# Nanobody design against an Adhaeribacter response regulator

The target is a response regulator from Adhaeribacter, possibly a single domain of it: MPMIPQVFIIDDDEMSCYLTRFMLKLQQAASDIVTYFDAEEALKAIETGLEQGNLPNLILLDLNMPHLDGWEFLDALAPLEEKLTNKLKIFILTSSVDPYDEERSRAYSLVSGFLPKPLSAETANLFKQQFGVNNNE

The starting nanobody, numbered sequentially rather than by an antibody scheme: EVQLVESGGGLVQPGGSLRLSCAASGYTSSIIYTGWYRQAPGKGREFVAAIYSSGRTYYADSVKGRFTISRDNSKNTVYLQMNSLRAEDTAVYYCAAFAGGRGSGYYWGQGTQVTVSS

Structure prediction before any mutation:
Amino acid sequence: MPMIPQVFIIDDDEMSCYLTRFMLKLQQAASDIVTYFDAEEALKAIETGLEQGNLPNLILLDLNMPHLDGWEFLDALAPLEEKLTNKLKIFILTSSVDPYDEERSRAYSLVSGFLPKPLSAETANLFKQQFGVNNNE
Amino acid sequence: EVQLVESGGGLVQPGGSLRLSCAASGYTSSIIYTGWYRQAPGKGREFVAAIYSSGRTYYADSVKGRFTISRDNSKNTVYLQMNSLRAEDTAVYYCAAFAGGRGSGYYWGQGTQVTVSS
């Protein structure tokens, strides 16, 4: 099965990041997993990646973070939206059970889905099928 | 808590140039990017250009190659150099800053009119 070349996990909770990374590795879903505990650092990485042609294929984004939360991260991407379309996808992966948060997420064109924590094996396998690439070529 | 004041708009002939300025004051250290948006009569507000705190710049496809965004940190001022202006560039141009942390959110200037007409 092909693997996703690069996934960003943006989440300030160390245990949450560990569990998400563990599930991606267990399902052999991703070749490179980069964790950002600070959403501003992830934003800088995306800016740099745009310039260098080196963007993650998939971002797993938590909503509840200090300093720059998940909604503010999405808002900060607004000037980049045209350049990011078709180059990466964002899935919100969060503990939030508020139906308003899921509805709000639909307003962001870069957001492809809204998922509860923890990342399930089924979802990791779906990501692999959807975003994986054949590395023997 | 961030205040933005635009200037530099006016009337110009097709093919002409204008330079817009956006002076920021207040709690400017938290700004993640400053950018320009524009709104033509009867249309929605659209993105034009942005400069991030890193110095990286981004442009809408419709203005790429004609407009240049730049920043003078000593004056807390962002500029939009608009060259090869066309009738479809006619709009009110708004400066916007997006801030993180304390005072997070969007801050907007009052707008400055740019009219491209023969």

All structures and binding outcomes here are computed predictions, not laboratory measurements.

## Trial 1: I32L + Y52I

Together, I32L in CDR1 and Y52I in CDR2 are predicted to weaken binding sharply, so the starting design remains the current lead. There, binder I32 rests against target L68, while binder Y52 lies against target E47, P79 and L80 and hydrogen-bonds to the A76 backbone. The variant cannot be placed reliably. Isoleucine lacks tyrosine's reach and hydroxyl, a plausible cause, although the changes are not separated.

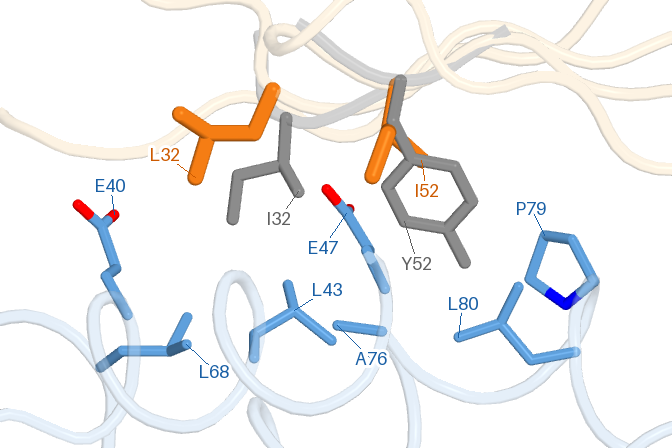
I32L + Y52I on the earlier pose near target E47, L68, A76 and P79, with old side chains gray, new ones orange and target residues blue. Dashes in these pictures mark polar contacts in a single prediction; the description keeps to bonds found in a majority of the models.

## Trial 2: Y33K + S54K

Introducing Y33K in CDR1 and S54K in CDR2 is expected to reduce affinity greatly, and neither is kept. In the current lead, binder Y33 covers target A76 and P79, and binder S54 hydrogen-bonds to target E47. No dependable complex emerges with the lysines. Although the surrounding target surface is acidic, A76 and P79 are nonpolar and probably suit a ring better than a flexible, charged chain.

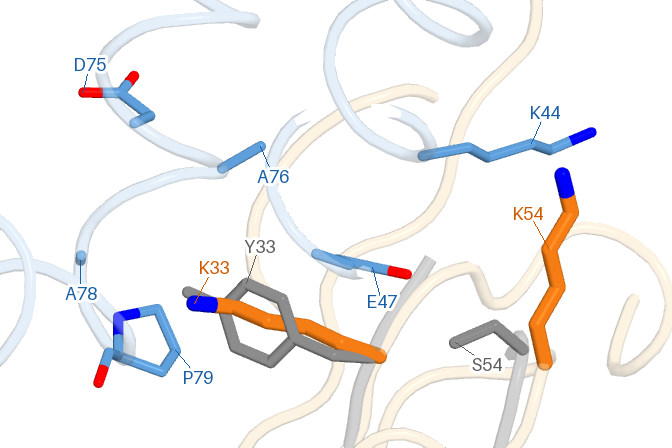
Y33K + S54K overlaid on the earlier pose, beside target K44, E47, A76 and P79.

## Trial 3: Y33W + F98M

Y33W with the CDR3 change F98M is predicted to strengthen binding, and this variant becomes the current lead. Binder W33 still covers target A76 and P79, and its indole NH adds a hydrogen bond to the target D75 backbone. Binder M98 touches target E72, D75 and A76, as phenylalanine does. Elsewhere, binder Y58 loses its hydrogen bond to the target E47 backbone. The new indole bond may explain the gain, but so may a better fit of the flexible methionine.

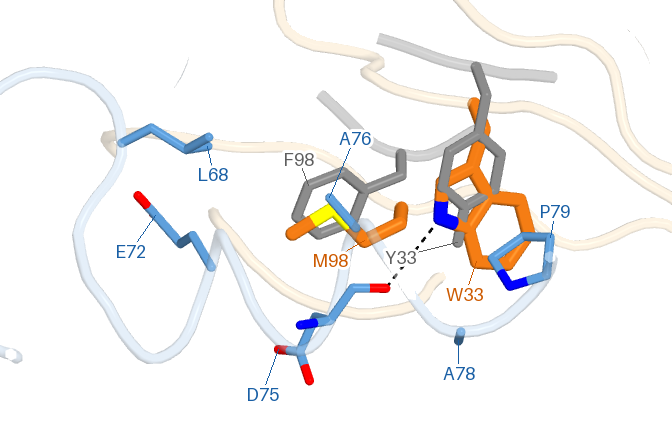
Y33W + F98M with target E72, D75, A76 and P79.

## Trial 4: Y106F

Predicted binding stays about level with Y106F in CDR3, so the change is not adopted. Binder Y106 leans on target D75 and hydrogen-bonds to its backbone. Phenylalanine gives up that bond but stays against D75 and also reaches target A78. The hydroxyl therefore seems to add little, or the extra packing offsets its loss.

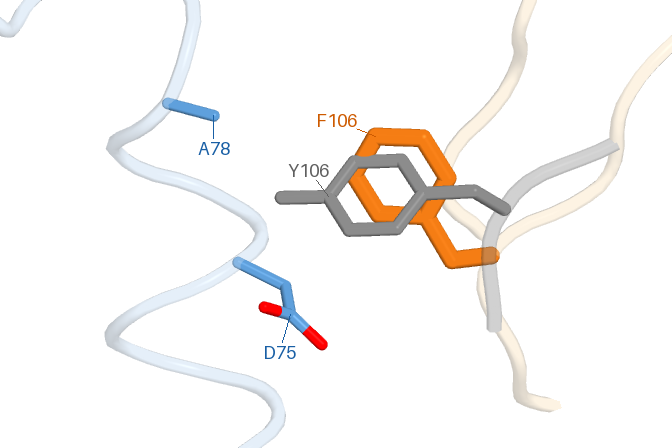
Y106F beside target D75 and A78.

## Trial 5: Y52A + Y106F

Combining Y52A with Y106F is expected to reduce affinity severely, and the current lead stands. The variant has no trustworthy placement. Because Y106F alone is about neutral, the loss points to binder position 52. A methyl group presumably cannot fill the space the tyrosine occupies among target E47, P79 and L80, and it offers no hydrogen bond to target A76.

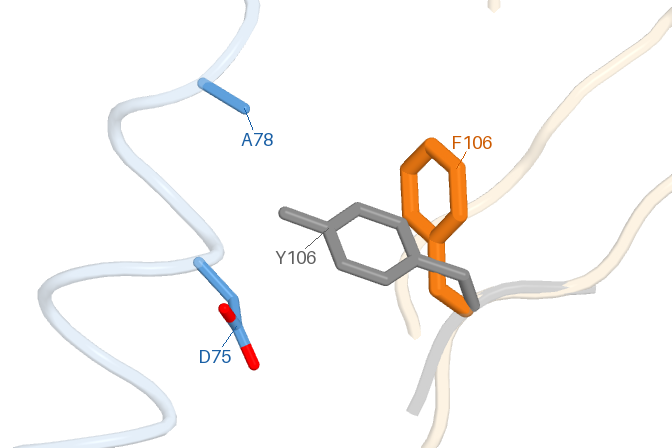
Y106F superimposed on the earlier pose, next to target D75 and A78.

## Trial 6: Y52S + S104L

Y52S plus S104L in CDR3 is predicted to weaken binding greatly and is dropped. No clear binding arrangement is found. Serine at binder position 52 retains a hydroxyl, but without the ring it probably falls short of the target A76 backbone. Leucine, meanwhile, cannot reproduce the hydrogen bond from binder S104 to target E72. Either loss could contribute.

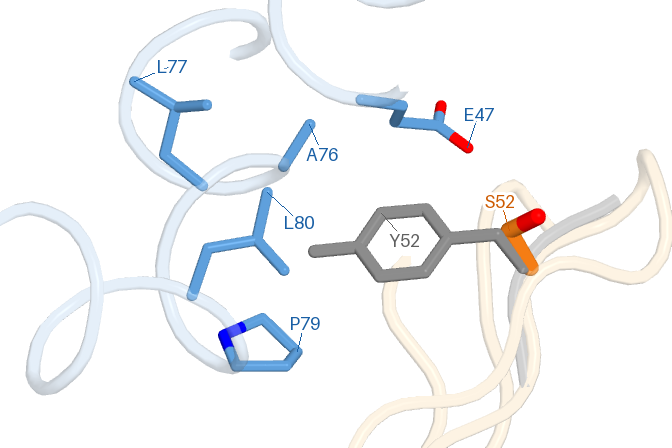
Y52S on the earlier pose, among target E47, A76, P79 and L80.

## Trial 7: Y52W

On its own, Y52W is expected to reduce affinity by a wide margin, so tyrosine stays. Tryptophan still meets target E47 and L80 but loses the P79 contact and the A76 backbone bond.

Other contacts rearrange too. Binder W33 loses its bond to target D75, binder Y58 leaves target L50 and bonds to E47, binder S104 switches from target E72 to the H67 backbone, and binder I32 picks up target E40. The larger ring appears to push the interface out of register, suggesting that aromatic character alone is insufficient here.

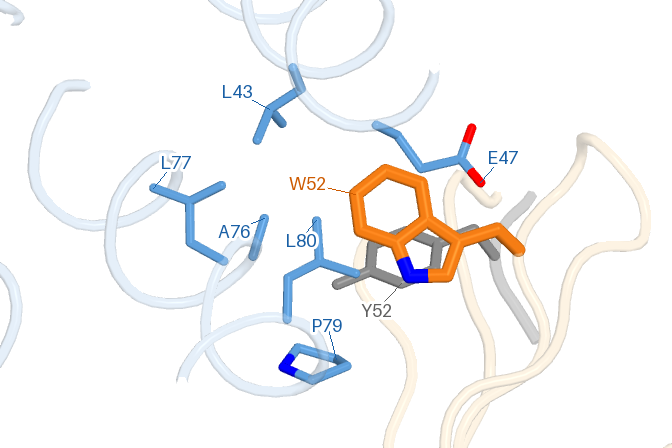
Y52W with target L43, E47, A76, P79 and L80.

## Trial 8: S54R

S54R leaves expected affinity essentially unchanged, and the current lead keeps serine. The hydrogen bond to target E47 disappears, and the arginine lies along target K44 instead of forming a salt bridge. The serine's bond thus looks replaceable, and a positive charge near an acidic residue does not necessarily pair with it.

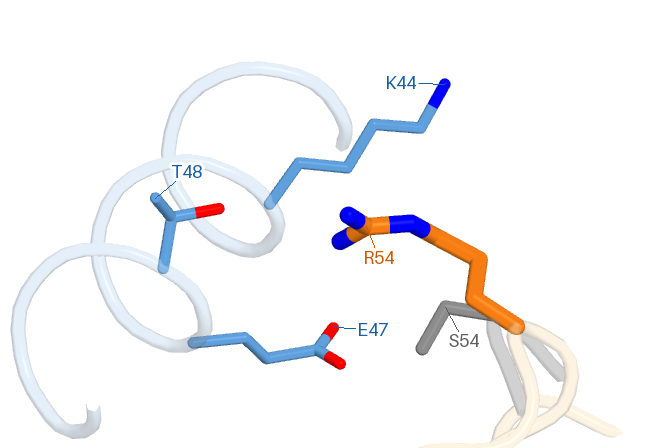
S54R near target K44, E47 and T48.

## Trial 9: Y58A

The CDR2 change Y58A is predicted to weaken binding and is not carried forward. Binder Y58 spreads across target L50, L80 and K83, whereas alanine touches only target P79. The likely cost is uncovering the nonpolar patch formed by the leucines and the hydrocarbon stem of the lysine.

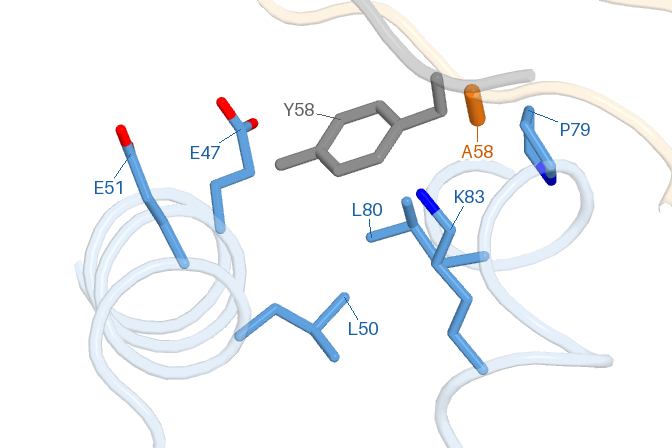
Y58A with target L50, P79, L80 and K83.

## Trial 10: Y52D + Y58W

Affinity is expected to fall steeply with Y52D + Y58W, leaving the current lead in place. The modelled complex is too uncertain to read. Aspartate at binder position 52 would replace a packed ring with a negative charge near target E47, which is probably unfavorable. That makes it impossible to judge whether tryptophan at binder position 58 fits over target L50 and L80.

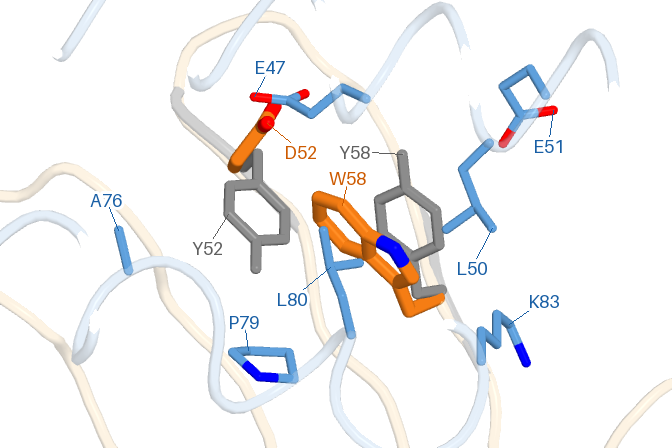
Y52D + Y58W laid over the earlier pose, with target E47, L50, P79, L80 and K83.

## Trial 11: Y52I + S104E

The pair Y52I + S104E is predicted to weaken binding drastically and is set aside. As in trial 1, a variant carrying isoleucine at binder position 52 finds no convincing orientation, which casts suspicion on the shared change. Glutamate at binder position 104 may add repulsion from target E72, the serine's hydrogen-bond partner.

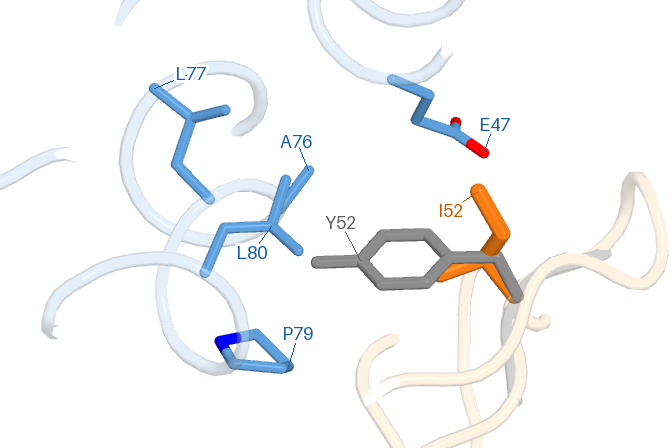
Y52I on the earlier pose, near target E47, A76, P79 and L80.

## Trial 12: Y58F + Y59Q

The adjacent CDR2 changes Y58F + Y59Q are expected to enhance affinity, and both enter the current lead. Binder F58 preserves the packing against target L50, L80 and K83 and adds E47. Binder Q59 holds the same hydrogen bond to target K83 as before, since that bond uses the binder's backbone.

Nearby, binder R56 gains contact with target T48, and binder framework residue D61 forms a salt bridge with target K83. Read alongside Y58A, this suggests that the ring matters more than the hydroxyl at position 58, though neither change can take the credit alone.

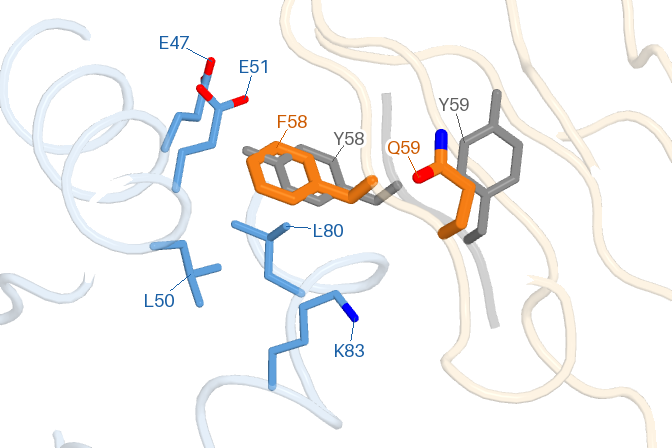
Y58F + Y59Q with target E47, L50, L80 and K83.

## Trial 13: I32E + W33P

In CDR1, I32E + W33P is predicted to weaken binding severely, so both changes are discarded. In the current lead, binder I32 touches target L68, while binder W33 covers target A76 and P79 and bonds to the backbones of D75 and A76. The variant's position is unresolved. Proline removes the indole and may distort the loop, and glutamate would bring charge to a nonpolar contact.

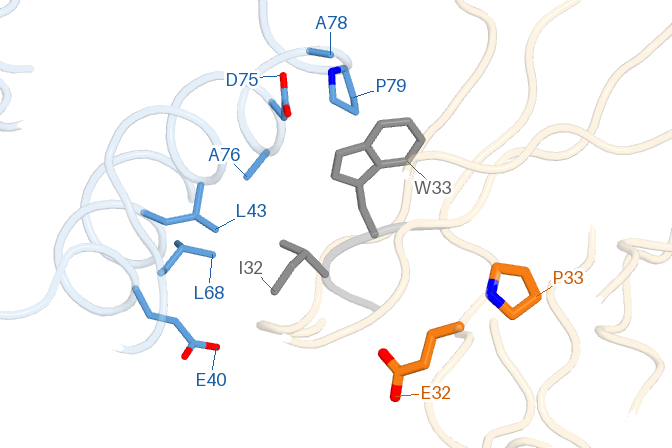
I32E + W33P overlaid on the earlier pose, beside target E40, L68, D75, A76 and P79.

## Trial 14: Y52H + M98F

Y52H with the reversion M98F is expected to reduce affinity sharply, and the current lead is retained. No reliable structure shows the new contacts. Phenylalanine at binder position 98 is accommodated in the starting design, making histidine the likelier cause. Its smaller, more polar ring probably cannot both reach the target A76 backbone and match tyrosine's packing, which now includes target L43.

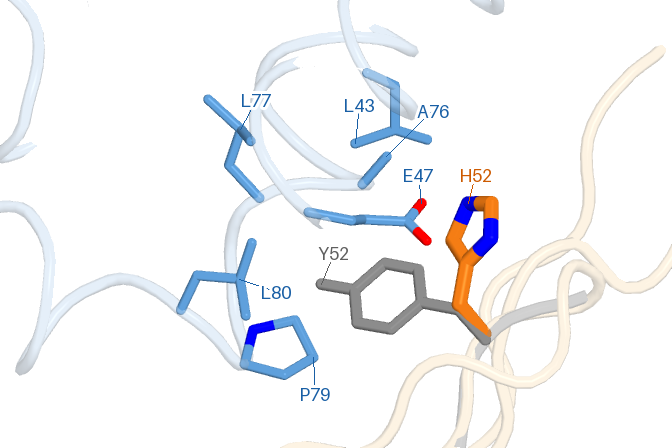
Y52H on the earlier pose, among target L43, E47, A76, P79 and L80.

## Trial 15: Y106T

Binding is predicted to strengthen with Y106T, which joins the current lead. Before the change, binder Y106 lies against target D75 and A78 and hydrogen-bonds to both the backbone and side chain of D75. Threonine makes no persistent contact, while across the interface binder R56 gains a salt bridge with target E47. The local contacts do not explain the improvement. Removing the bulky ring may let the nanobody settle more favorably, which would fit the lack of gain from Y106F.

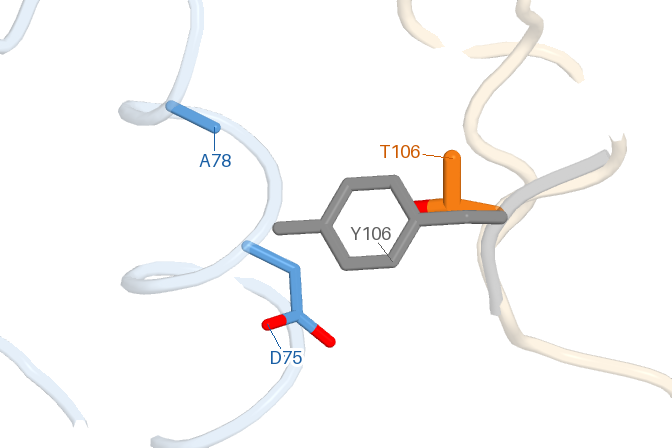
Y106T beside target D75 and A78.

## Trial 16: S54G + S104Q

S54G + S104Q is expected to reduce affinity greatly, so both serines remain. Neither replacement engages the target consistently: the serines' hydrogen bonds to target E47 and E72 are gone, and binder Y52 loses contact with target L43. Since S54R gives up the E47 bond at little cost, the trouble may be the longer side chain at binder position 104 or glycine loosening CDR2.

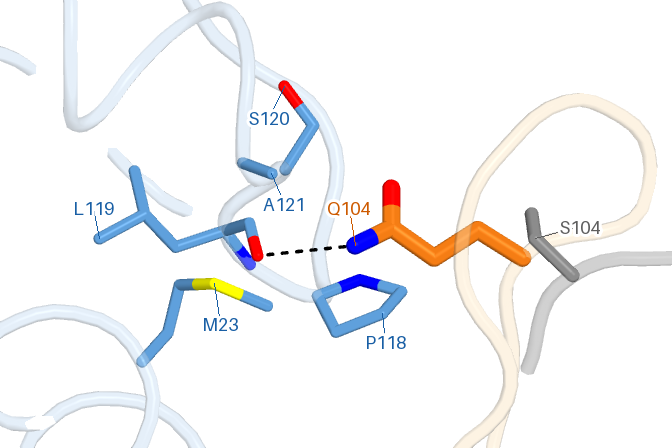
S104Q with the old binder laid onto the new pose, near target M23, P118, L119, S120 and A121.

## Trial 17: Y52N + S104N

With Y52N + S104N, binding is predicted to weaken drastically, and the current lead holds. The variant yields no credible complex. Asparagine can form hydrogen bonds, but at binder position 52 it lacks the length and broad face that tyrosine presents to target L43, P79 and L80. Its effect at binder position 104, beside target E72, cannot be separated out.

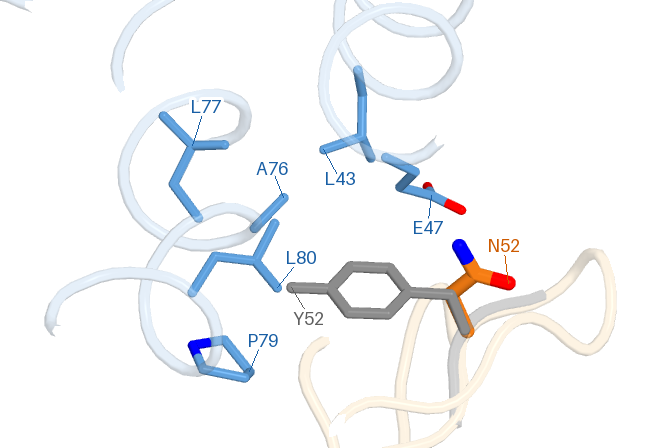
Y52N superimposed on the earlier pose, with target L43, E47, A76, P79 and L80.

## Trial 18: R102S

The CDR3 change R102S has no appreciable effect on predicted binding and is not taken up. Neither arginine nor serine keeps a lasting contact with the target, which probably explains why removing the charge matters so little.

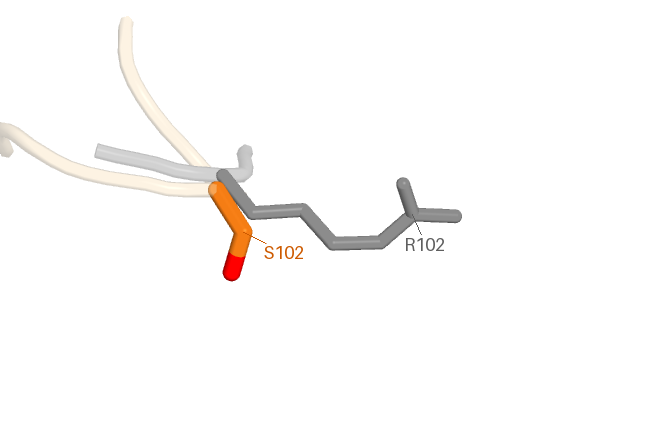
R102S, with no target residue close enough to be drawn.

## The design with Y33W + Y58F + Y59Q + F98M + Y106T

The best design overall is the current lead from trial 15: EVQLVESGGGLVQPGGSLRLSCAASGYTSSIIWTGWYRQAPGKGREFVAAIYSSGRTFQADSVKGRFTISRDNSKNTVYLQMNSLRAEDTAVYYCAAMAGGRGSGTYWGQGTQVTVSS

It carries the changes from trials 3, 12 and 15, has a confidently modelled interface, and is predicted to bind far more strongly than the starting nanobody.

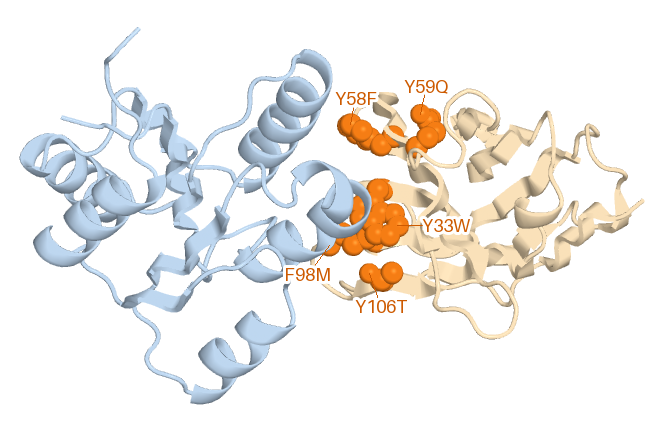
The whole final complex, with the target pale blue, the binder pale orange and the side chains of Y33W + Y58F + Y59Q + F98M + Y106T as orange spheres.

## What this target wants from a binder

The predictions favor aromatic side chains over the target's nonpolar helical patch of L43, L50, A76, P79 and L80. Tyrosine at binder position 52 appears central, combining a flat packing face with a hydroxyl that reaches the target A76 backbone. Every variant replacing it is predicted to bind far more weakly, although only Y52W is tested alone. Binder position 58 favors a ring, with phenylalanine sufficient. Tryptophan at binder position 33 and methionine at 98 are favored as a pair, while binder F47 and A50, never varied, also cover target P79.

Around this core, the modelled interface pairs complementary groups: binder R56 with target E47 and E51, and binder D61 and the Q59 backbone with target K83. Serine at binder positions 54 and 104 and isoleucine at 32 are the cautious choices, though the evidence comes from paired changes and S54R is tolerated. Binder position 106 favors threonine over a ring, and 102 accepts arginine or serine.

The predictions argue against resizing the side chain at binder position 52, stripping the ring from 58 and, less directly, placing charge or proline against the target's nonpolar patch.